Computed effects of binder mutations at the strand surface of a putative ferric reductase

The surface covered by the binder belongs to a putative ferric reductase from Butyricimonas, and the sequence shown may be one domain of it. At its centre is a beta strand rich in phenylalanine, bordered by a helix on one side and a loop on the other. The binder is a minibinder of 92 residues.

Target sequence: MITIEIRWKVSDKTPIELTKSFFKCNEWAPMKNKDNNGVFSFGCADNKYVDIHIDDRNGKNAYWAEKLIDALKKENDIASIHLISDTELMDMVEKELIEIDEERTLKSDPRRYIYIIK

Starting binder sequence: MYVVEYRDGILYVYDYDDLGEPVVEVEMDEDFDLFDVYDKLREALIKELGLDPEEVFFKVWFKFDKDEDFPKIRAVIRKIDEPEITPEEFLQ

Computed backbone of the complex, before any changes:
Amino acid sequence: MITIEIRWKVSDKTPIELTKSFFKCNEWAPMKNKDNNGVFSFGCADNKYVDIHIDDRNGKNAYWAEKLIDALKKENDIASIHLISDTELMDMVEKELIEIDEERTLKSDPRRYIYIIK
Amino acid sequence: MYVVEYRDGILYVYDYDDLGEPVVEVEMDEDFDLFDVYDKLREALIKELGLDPEEVFFKVWFKFDKDEDFPKIRAVIRKIDEPEITPEEFLQ
């Protein structure tokens, strides 16, 4: 299970508008693919943050997370992106896409691996 | 707290403490995603119920099953400091 937390910078756009622009331009399409299997969710506290949850039962959690992260890095109005996982994501760390936030990881209860997006 | 289910082109919004009849019904276009559900709910609940979108958290789930033609769609709208309810029976 992978959760991506988005917080915005001061800008004319909200986090939801930035995320919607990504989906429409890059066809990050777990919601549009008829072969999908699993649970995908979107959460929003208006003008505060966005939460995207990925549980792809075709085994593509990391693939969807990487594509979303790559697209979100192109946006200048996002203040931070955190990736929260029940399991270690060593392949993404080795690719230098993410690095572990050891302080938040050790403080989490129940234990979660919390990563900073590079 | 409000809970939402989608049936036949309509989002049915219920008060969690009174599930008998929906308090709001929202028509959806034929082509929509998770963000469209959020937008429609936000617009309708502000207009119909006077909701303050800055004091609540919206959560929308799409549950896909290979054997079904259309995903199951649910949503919850809660105050930010309320505990999250997971609709386990319809999302598992």

The target strand runs from Gly38 to Ala45. In the starting design, binder strand 4 lies along it: the backbones of Phe58, Val60, Phe62 and Phe64 hydrogen-bond to those of target Cys44, Phe42, Phe40 and Gly38. Binder helix 1 adds Leu34, Phe35 and Tyr38, which contact target Met31, Phe42 and the helix residues Lys20 and Phe23, among others. Binder Asp39 forms a salt bridge with target Lys20, and binder Lys59 forms one with target Asp51.

The structures are models, and every effect on binding is likewise computed, from how a structure prediction model rated the interface; nothing here is measured, and whether any design really binds is unknown. Each design below is built on the running best and compared with it.

Design 1. Here is the call for p.Phe35Met, p.Val58 in place of Phe58 (p.Phe58Val) and p.Trp61Ser: predicted binding is down, and the starting design remains the running best. On helix 1, Phe35 touches target Ile16, Thr19, Lys20, Phe23 and Phe42, whereas Met35 keeps only Lys20 and Phe42. On strand 4, Val58 retains the backbone hydrogen bond with Cys44, but Ser61 makes only slight contact where Trp61 packs against Ser41. The pose also shifts. A likely reason is the loss of aromatic surface, though the three mutations cannot be separated.

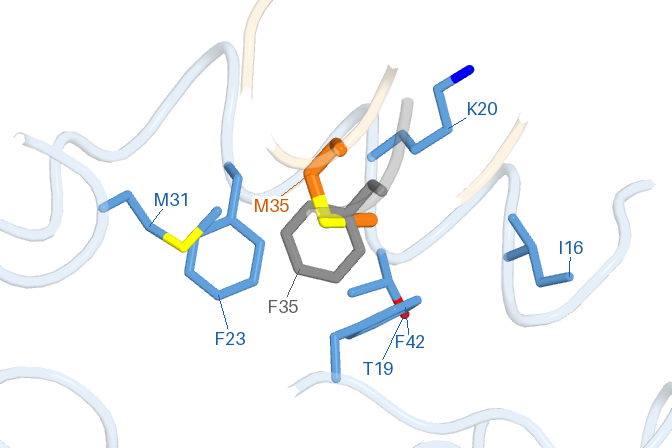
Close-up of p.Phe35Met with target residues Ile16, Thr19, Lys20, Phe23, Met31 and Phe42; the old side chain is gray, the new one orange and the target blue. Throughout, dashed lines are the polar contacts of just the one model drawn; some don't hold up in repeat predictions, and the text doesn't count them.

Design 2. Variant p.Leu34Val with p.Lys59Gln is annotated as affinity-enhancing, a plain predicted gain, and it becomes the running best. Leu34, at the start of helix 1, packs on target Met31, Ser41 and Phe42. Val34 instead reaches Ala29, Met31 and Phe40, and its backbone hydrogen-bonds with that of Ala29. On strand 4, Gln59 gives up the salt bridge of Lys59 with Asp51 for a hydrogen bond to Ser41 and packing on Phe42 and Gly43. The smaller valine may let the helix start settle closer to the Ala29 loop; the share due to each mutation is unknown.

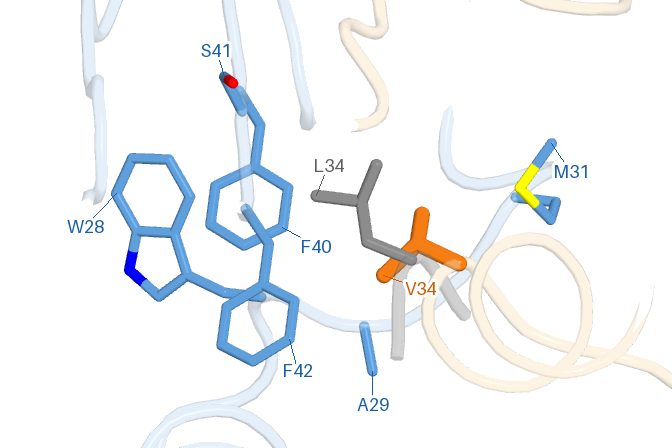
Close-up of p.Leu34Val with target residues Trp28, Ala29, Met31, Phe40, Ser41 and Phe42.

Design 3. The model suggests that p.Val34Pro, p.Glu54Asp and p.Gln59His together leave affinity for the target far lower than before, so the running best is unchanged. Pro34 still packs on target Met31, and now on Phe42, but loses Ala29 altogether. His59 keeps the hydrogen bond to Ser41 while trading Phe42 and Gly43 for His53. Residue 54, in a loop, grazes Asp46 either way. Proline has no backbone N-H, which probably contributes to the loss of the Ala29 hydrogen bond.

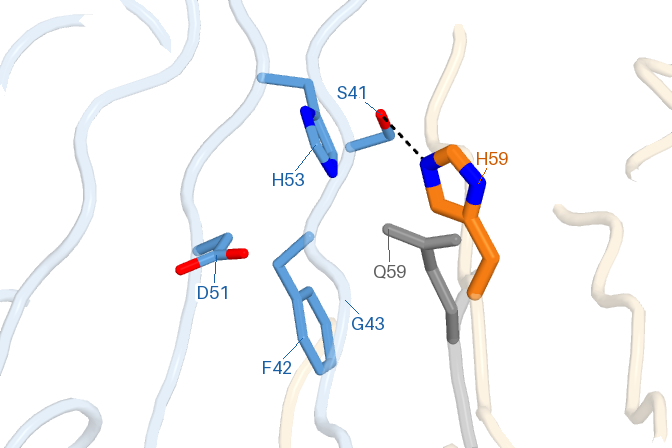
Close-up of p.Gln59His with target residues Ser41, Phe42, Gly43, Asp51 and His53.

Design 4. Here is the call for p.Tyr16Glu, p.Tyr38Phe and p.Asp65Pro: predicted binding is up, by a plain margin, and this design is the new running best. Tyr38, on helix 1, packs on target Phe42 alone in the previous best; Phe38 packs on Phe42, Gly43 and Cys44. Loop residue 16 has no steady target contact before or after, and residue 65 moves from grazing Asn37 to grazing Arg57. Nearby, the backbone of Phe64 gains a hydrogen bond to Arg57. Losing the tyrosine hydroxyl plausibly suits this largely nonpolar patch, although the gain belongs to the set.

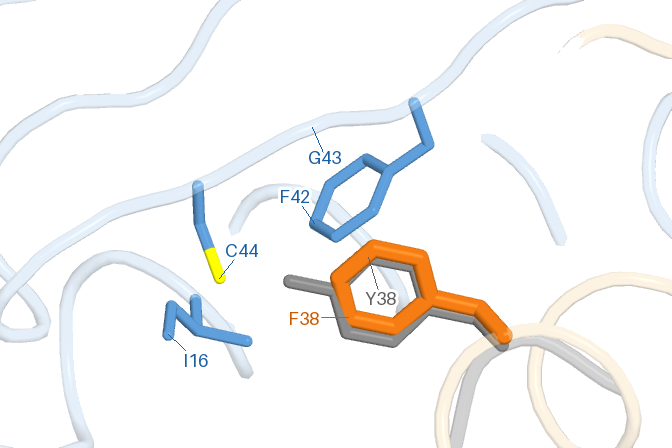
Close-up of p.Tyr38Phe with target residues Ile16, Phe42, Gly43 and Cys44.

Design 5. Variant p.Asp67Ile, p.Glu84Ala, p.Leu91Gln is annotated as strongly affinity-lowering, a prediction that leaves the running best in place. All three positions are in loops. Leu91 packs on target Met1 and Val39, and Gln91 finds no steady partner. Glu84 sits near the like-charged Asp51 but hydrogen-bonds to His53; Ala84 merely grazes that histidine. Residue 67 has no steady contact in either form. Polar glutamine is probably a poor substitute for leucine beside Met1 and Val39, but these peripheral losses alone hardly explain so large a drop.

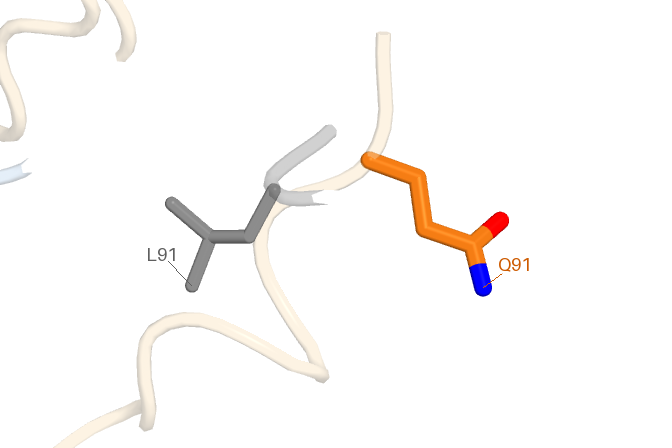
Close-up of p.Leu91Gln, with the old binder laid onto the new pose; no target residue is close enough to be drawn.

Design 6. The model suggests that p.Asp33Glu, p.Phe58Trp and p.Asp69Asn leave affinity for the target much lower than before, and the running best carries on. On strand 4, Trp58 only grazes Phe42, Gly43 and Cys44, without the backbone hydrogen bond that Phe58 shares with Cys44. In the loop before helix 1, Glu33 loses the contact of Asp33 with Ala29, while residue 69 has slight contacts in both forms. The bulk of tryptophan may disturb the strand pairing, though the other mutations could contribute.

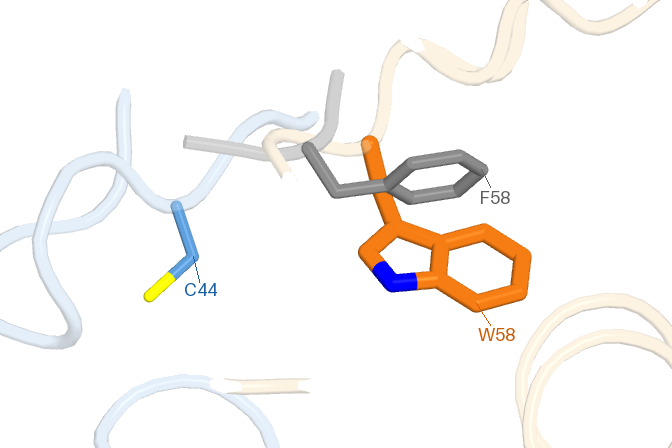
Close-up of p.Phe58Trp with target residue Cys44.

Design 7. Here is the call for p.Phe38Tyr, p.Phe58Leu and p.Phe62Leu: predicted binding is far down, and the running best is kept. Before the change, Phe38 packs on target Phe42, Gly43 and Cys44, Phe58 pairs with Cys44 through the backbone, and Phe62 pairs with Phe40 while packing on it and on Met31. The model does not settle on a reliable placement for the new version, so its contacts cannot be read. Reduced aromatic surface on strand 4 is one possible reason.

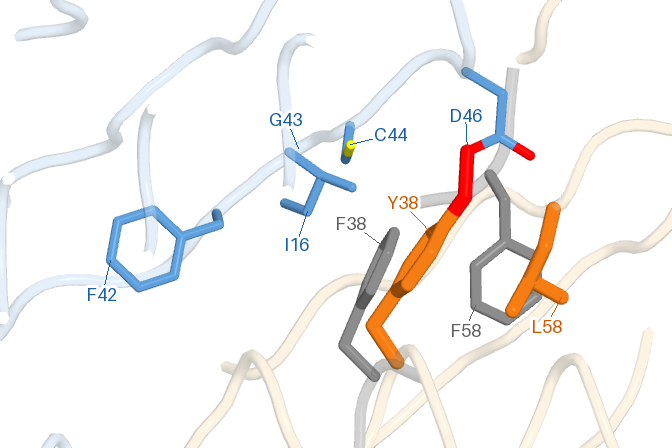
Close-up of p.Phe38Tyr and p.Phe58Leu with target residues Ile16, Phe42, Gly43, Cys44 and Asp46.

Design 8. Variant p.Asp33Tyr, p.Phe38Trp, p.Phe62Glu is annotated as strongly affinity-lowering, again by prediction, and the running best stands. The side chains replaced are Asp33, which packs on target Ala29; Phe38, which covers Phe42, Gly43 and Cys44; and Phe62, which lies against Met31 and Phe40. No trustworthy arrangement emerges for the replacements. A negative charge at position 62 would be expected to sit badly against those two nonpolar residues, but the larger side chains at 33 and 38 may matter as well.

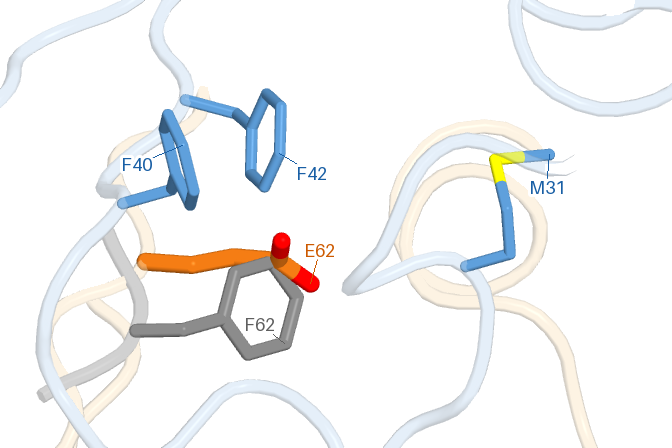
Close-up of p.Phe62Glu with target residues Met31, Phe40 and Phe42.

Design 9. The model suggests that p.Phe64Tyr with p.Ile73Ala leaves affinity for the target far lower than before; the running best does not change. Phe64, near the end of strand 4, packs on target Met31, Asn33 and Asn37, and its backbone bonds to Gly38 and Arg57. Tyr64 keeps only the Gly38 pairing. Ile73, on strand 5, merely grazes Met31, and Ala73 loses even that. Binder Phe32, Val34 and Val37 also lose packing near the Met31 loop. The added hydroxyl may fit poorly beside Met31, but it does not obviously account for the wider loss.

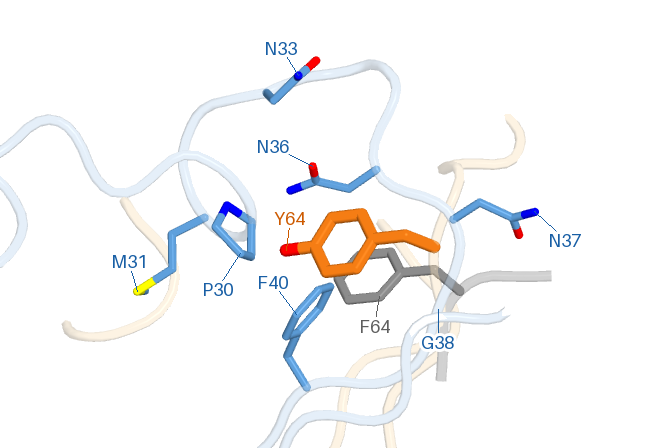
Close-up of p.Phe64Tyr with target residues Pro30, Met31, Asn33, Asn36, Asn37, Gly38 and Phe40.

Design 10. Here is the call for p.Val34Met, p.Phe62Ile and p.Pro65Ile: predicted binding is sharply down, and the running best survives. Met34 only grazes target Met31, losing Ala29 and Phe40. Ile62 keeps its backbone pairing with Phe40 but packs on Phe42 instead of Met31 and Phe40. Residue 65 has slight contacts throughout, shifting from Arg57 to Asn37. The longer methionine probably fits less well than valine at the start of the helix, while isoleucine offers no aromatic ring at 62.

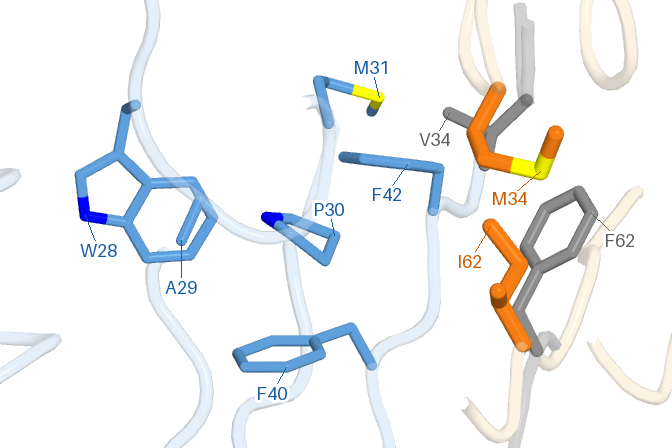
Close-up of p.Phe62Ile and p.Val34Met with target residues Trp28, Ala29, Pro30, Met31, Phe40 and Phe42.

Design 11. Variant p.Lys63Gln, p.Phe70Tyr, p.Arg78Gln is annotated as markedly affinity-lowering, so on this prediction the running best is retained. Arg78, on strand 5, forms a salt bridge with target Asp51, and the uncharged Gln78 has no steady contact. In a loop, Tyr70 packs on Lys32 where Phe70 packs on Met31. Gln63 actually packs on Val39 more firmly than Lys63 does. Loss of the opposite charge facing Asp51 is the clearest candidate, though not an isolated one.

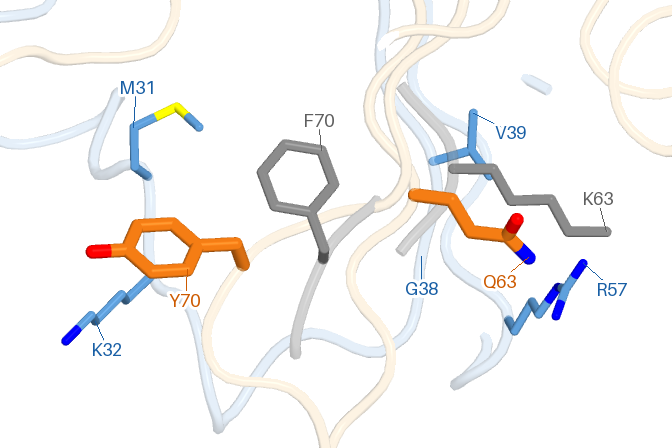
Close-up of p.Phe70Tyr and p.Lys63Gln with target residues Met31, Lys32, Gly38, Val39 and Arg57.

Design 12. The model suggests that p.Phe32His, p.Val34Ile and p.Phe57Arg leave affinity for the target far lower than before, with the running best unaffected. Phe57, on strand 4, covers target Gly43, Cys44, Ala45, Tyr49 and Asp51; Phe32 packs on Met31; Val34 holds Ala29, Met31 and Phe40. The new side chains have no dependable modelled position. Arginine probably cannot replace the nonpolar cover of Phe57, even with Asp51 nearby, but the three changes remain entangled.

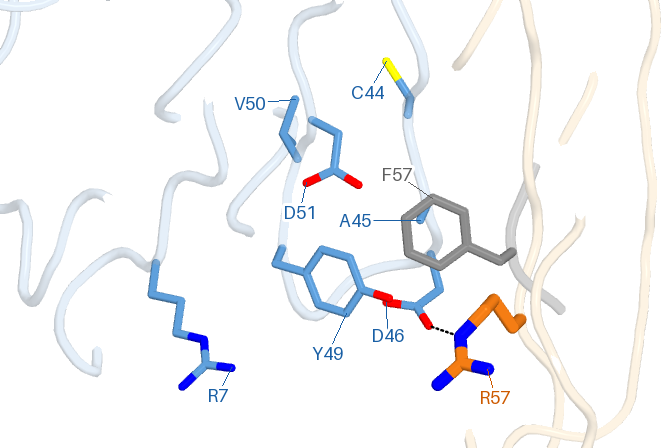
Close-up of p.Phe57Arg with target residues Arg7, Cys44, Ala45, Asp46, Tyr49, Val50 and Asp51.

Design 13. Here is the call for p.Val34Pro, p.Phe38Tyr and p.Phe58His: predicted binding is far down, and the running best holds. The positions concerned supply the Ala29 backbone bond and nearby packing (Val34), contact with target Phe42, Gly43 and Cys44 (Phe38), and backbone pairing with Cys44 (Phe58). The interface is not modelled with confidence after the change. Proline's missing N-H is a plausible contributor, and the more polar side chains at 38 and 58 may be others.

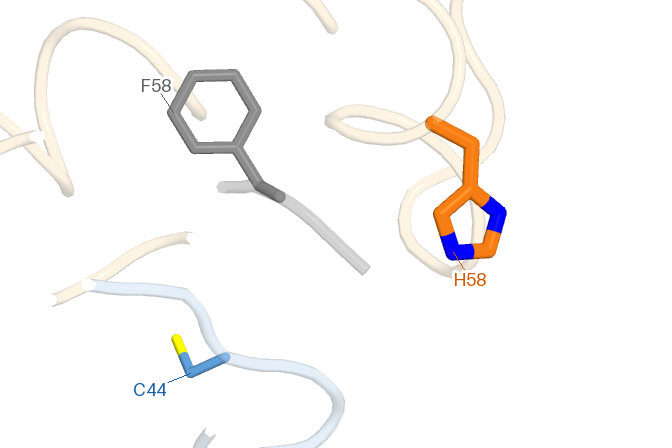
Close-up of p.Phe58His, with the variant laid onto the earlier design's pose, and target residue Cys44.

Design 14. Variant p.Asp39Trp with p.Phe64Met is annotated as strongly affinity-lowering, and this prediction leaves the running best as it was. On helix 1, Trp39 gives up the Asp39 salt bridge with target Lys20 but packs on Pro15, Ile16, Thr19, Cys44 and Val50. Met64 keeps the backbone pairing with Gly38 and loses Met31, Asn33, Asn37 and Arg57. New packing at 39 evidently does not rescue the predicted interface; the lost charge pair and the lost aromatic ring may both count.

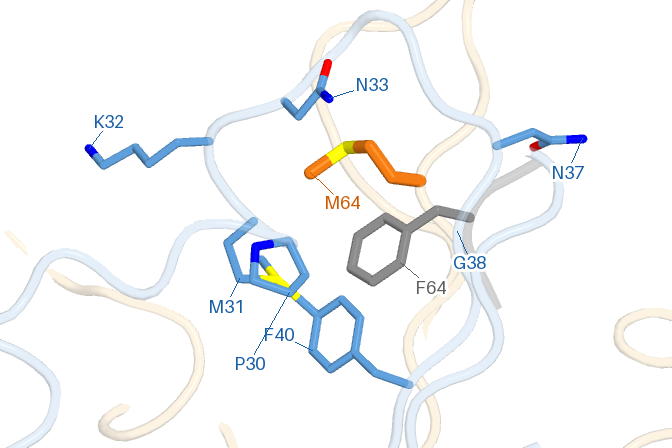
Close-up of p.Phe64Met with target residues Pro30, Met31, Lys32, Asn33, Asn37, Gly38 and Phe40.

Design 15. The model suggests that p.Phe62Met with p.Pro65Asp leaves affinity for the target far lower than before, and the running best persists. Met62 keeps the backbone pairing with target Phe40 but not the packing on Phe40 and Met31. Asp65 grazes Asn36 and Asn37 where Pro65 grazes Arg57, and the neighbouring Phe64 loses its backbone bond to Arg57. Since the strand pairing at 62 survives, the missing aromatic side chain is a reasonable suspect, alongside the change at 65.

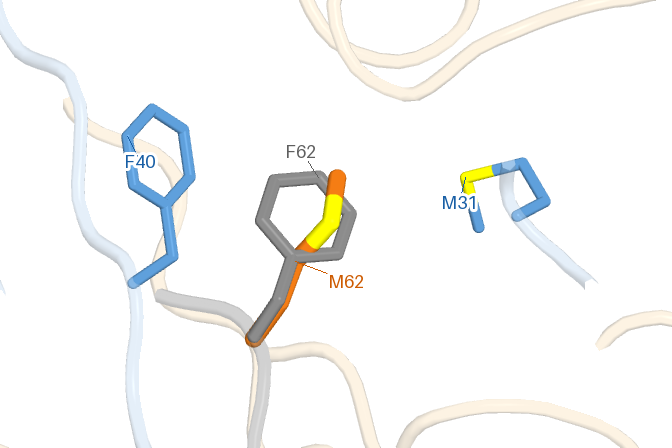
Close-up of p.Phe62Met with target residues Met31 and Phe40.

Design 16. Here is the call for p.Phe58Tyr with p.Gln59Asn: predicted binding is steeply down, and the running best is not replaced. Tyr58 keeps the backbone pairing with target Cys44 and even packs on it. Gln59 hydrogen-bonds to the Ser41 side chain and to the backbones of Phe42 and Asp51, whereas Asn59 only grazes Phe42, Gly43 and His53. The pose shifts, and Val34 leaves Ala29 and Met31. Asparagine is shorter than glutamine and may not reach the same partners.

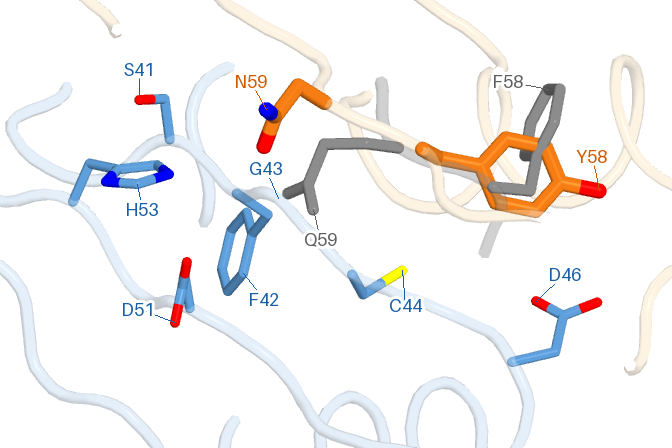
Close-up of p.Gln59Asn and p.Phe58Tyr with target residues Ser41, Phe42, Gly43, Cys44, Asp46, Asp51 and His53.

Design 17. Variant p.Val56Tyr with p.Phe64Arg is annotated as strongly affinity-lowering, once more a prediction, and the running best continues. Arg64 hydrogen-bonds to the backbones of target Asn36, Gly38 and Asp55 and packs on Asn36 and Arg57, but loses Met31 and the backbone pairing of Phe64 with Gly38. Residue 56, also on strand 4, has slight contacts in both forms. The pose shifts. Placing a positive charge beside Arg57 may be unfavourable, and the new hydrogen bonds do not make up the difference.

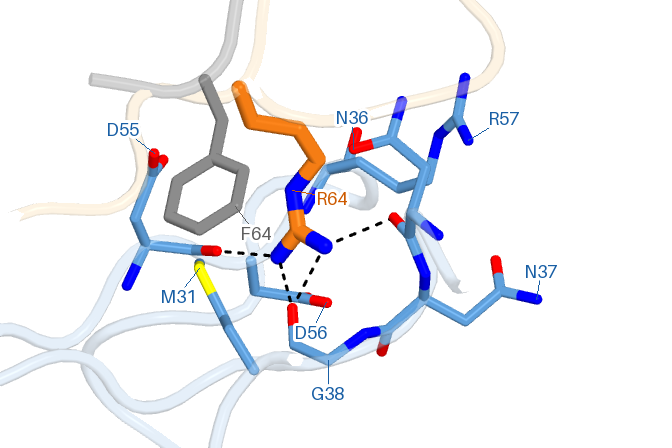
Close-up of p.Phe64Arg, with the old binder laid onto the new pose, and target residues Met31, Asn36, Asn37, Gly38, Asp55, Asp56 and Arg57.

Design 18. The model suggests that p.Asp33Glu, p.Phe57Met and p.Ile80Glu leave affinity for the target much lower than before; the running best is maintained. Met57 packs on target Ala45, Asp46 and Lys48, giving up Gly43, Cys44, Tyr49 and Asp51. Loop residue Ile80 packs on Ala45 and Tyr49, and Glu80 has no steady contact. Glu33 gains a salt bridge with Lys24, yet the pose shifts. Replacing nonpolar Ile80 with a charged residue probably weakens cover over Ala45 and Tyr49, with the change at 57 adding to the uncertainty.

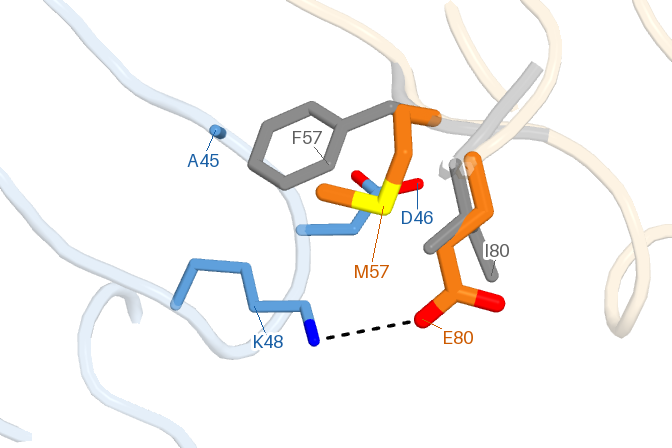
Close-up of p.Phe57Met and p.Ile80Glu, with the old binder laid onto the new pose, and target residues Ala45, Asp46 and Lys48.

Design 19. Here is the call for p.Phe35Asp with p.Gln59His: predicted binding is far down, and the running best is again retained. Phe35, on helix 1, packs on target Lys20, Phe23, Lys24, Ala29, Phe40 and Phe42, and Gln59 hydrogen-bonds around Ser41, Phe42 and Asp51. The contacts of Asp35 and His59 cannot be judged, because the modelled pose is unreliable. Aspartate is small and charged, so it probably cannot fill the largely nonpolar space left by phenylalanine, despite the two lysines nearby.

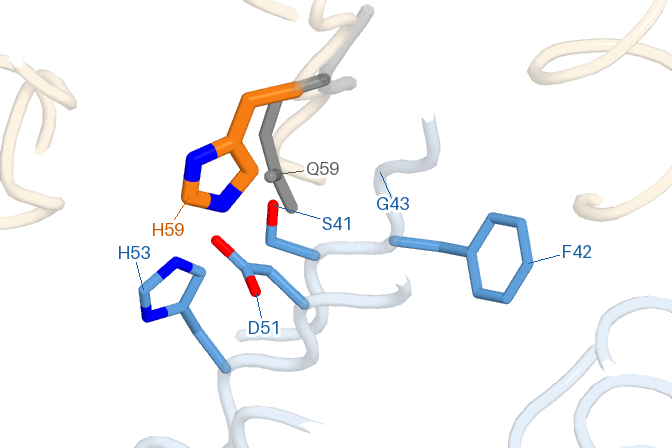
Close-up of p.Gln59His, with the variant laid onto the earlier design's pose, and target residues Ser41, Phe42, Gly43, Asp51 and His53.

The overall best is design 4, which carries p.Leu34Val and p.Lys59Gln from design 2 together with p.Tyr16Glu, p.Tyr38Phe and p.Asp65Pro. It is predicted to bind far better than the starting design, and its modelled interface is confident.

Final binder sequence: MYVVEYRDGILYVYDEDDLGEPVVEVEMDEDFDVFDVFDKLREALIKELGLDPEEVFFQVWFKFPKDEDFPKIRAVIRKIDEPEITPEEFLQ

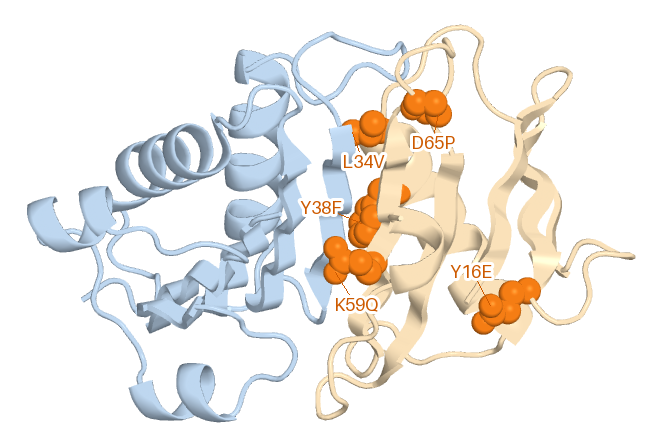
The whole final complex, with the target pale blue, the binder pale orange and the side chains that differ from the start shown as orange spheres.

What this target wants from a binder, as far as the predictions show, is a strand laid along Gly38 to Cys44 with aromatic side chains on it. They favor phenylalanine at binder positions 57, 58, 62 and 64; every replacement tried there falls in a design ranked lower. Backbone pairing alone does not seem to be enough, since several of those designs keep it. At position 59 they favor glutamine, which bonds to Ser41 and to the backbones of Phe42 and Asp51, over histidine or asparagine.

On helix 1, the predictions favor a compact valine at 34, against Ala29, Met31 and Phe40, and phenylalanine at 35 and 38. Proline, methionine and isoleucine at 34, methionine or aspartate at 35, and tyrosine or tryptophan at 38 all appear in lower-ranked designs. Around this core, the best design keeps charged partners for Lys20 (Asp39) and Asp51 (Arg78), and nonpolar loop residues at 80 and 91.

The predictions therefore advise against putting charge into the phenylalanine-lined contacts, trimming their aromatic rings, or counting on new contacts at the rim to compensate. Every design combines at least two mutations, so these are patterns across sets and not proven effects of single residues.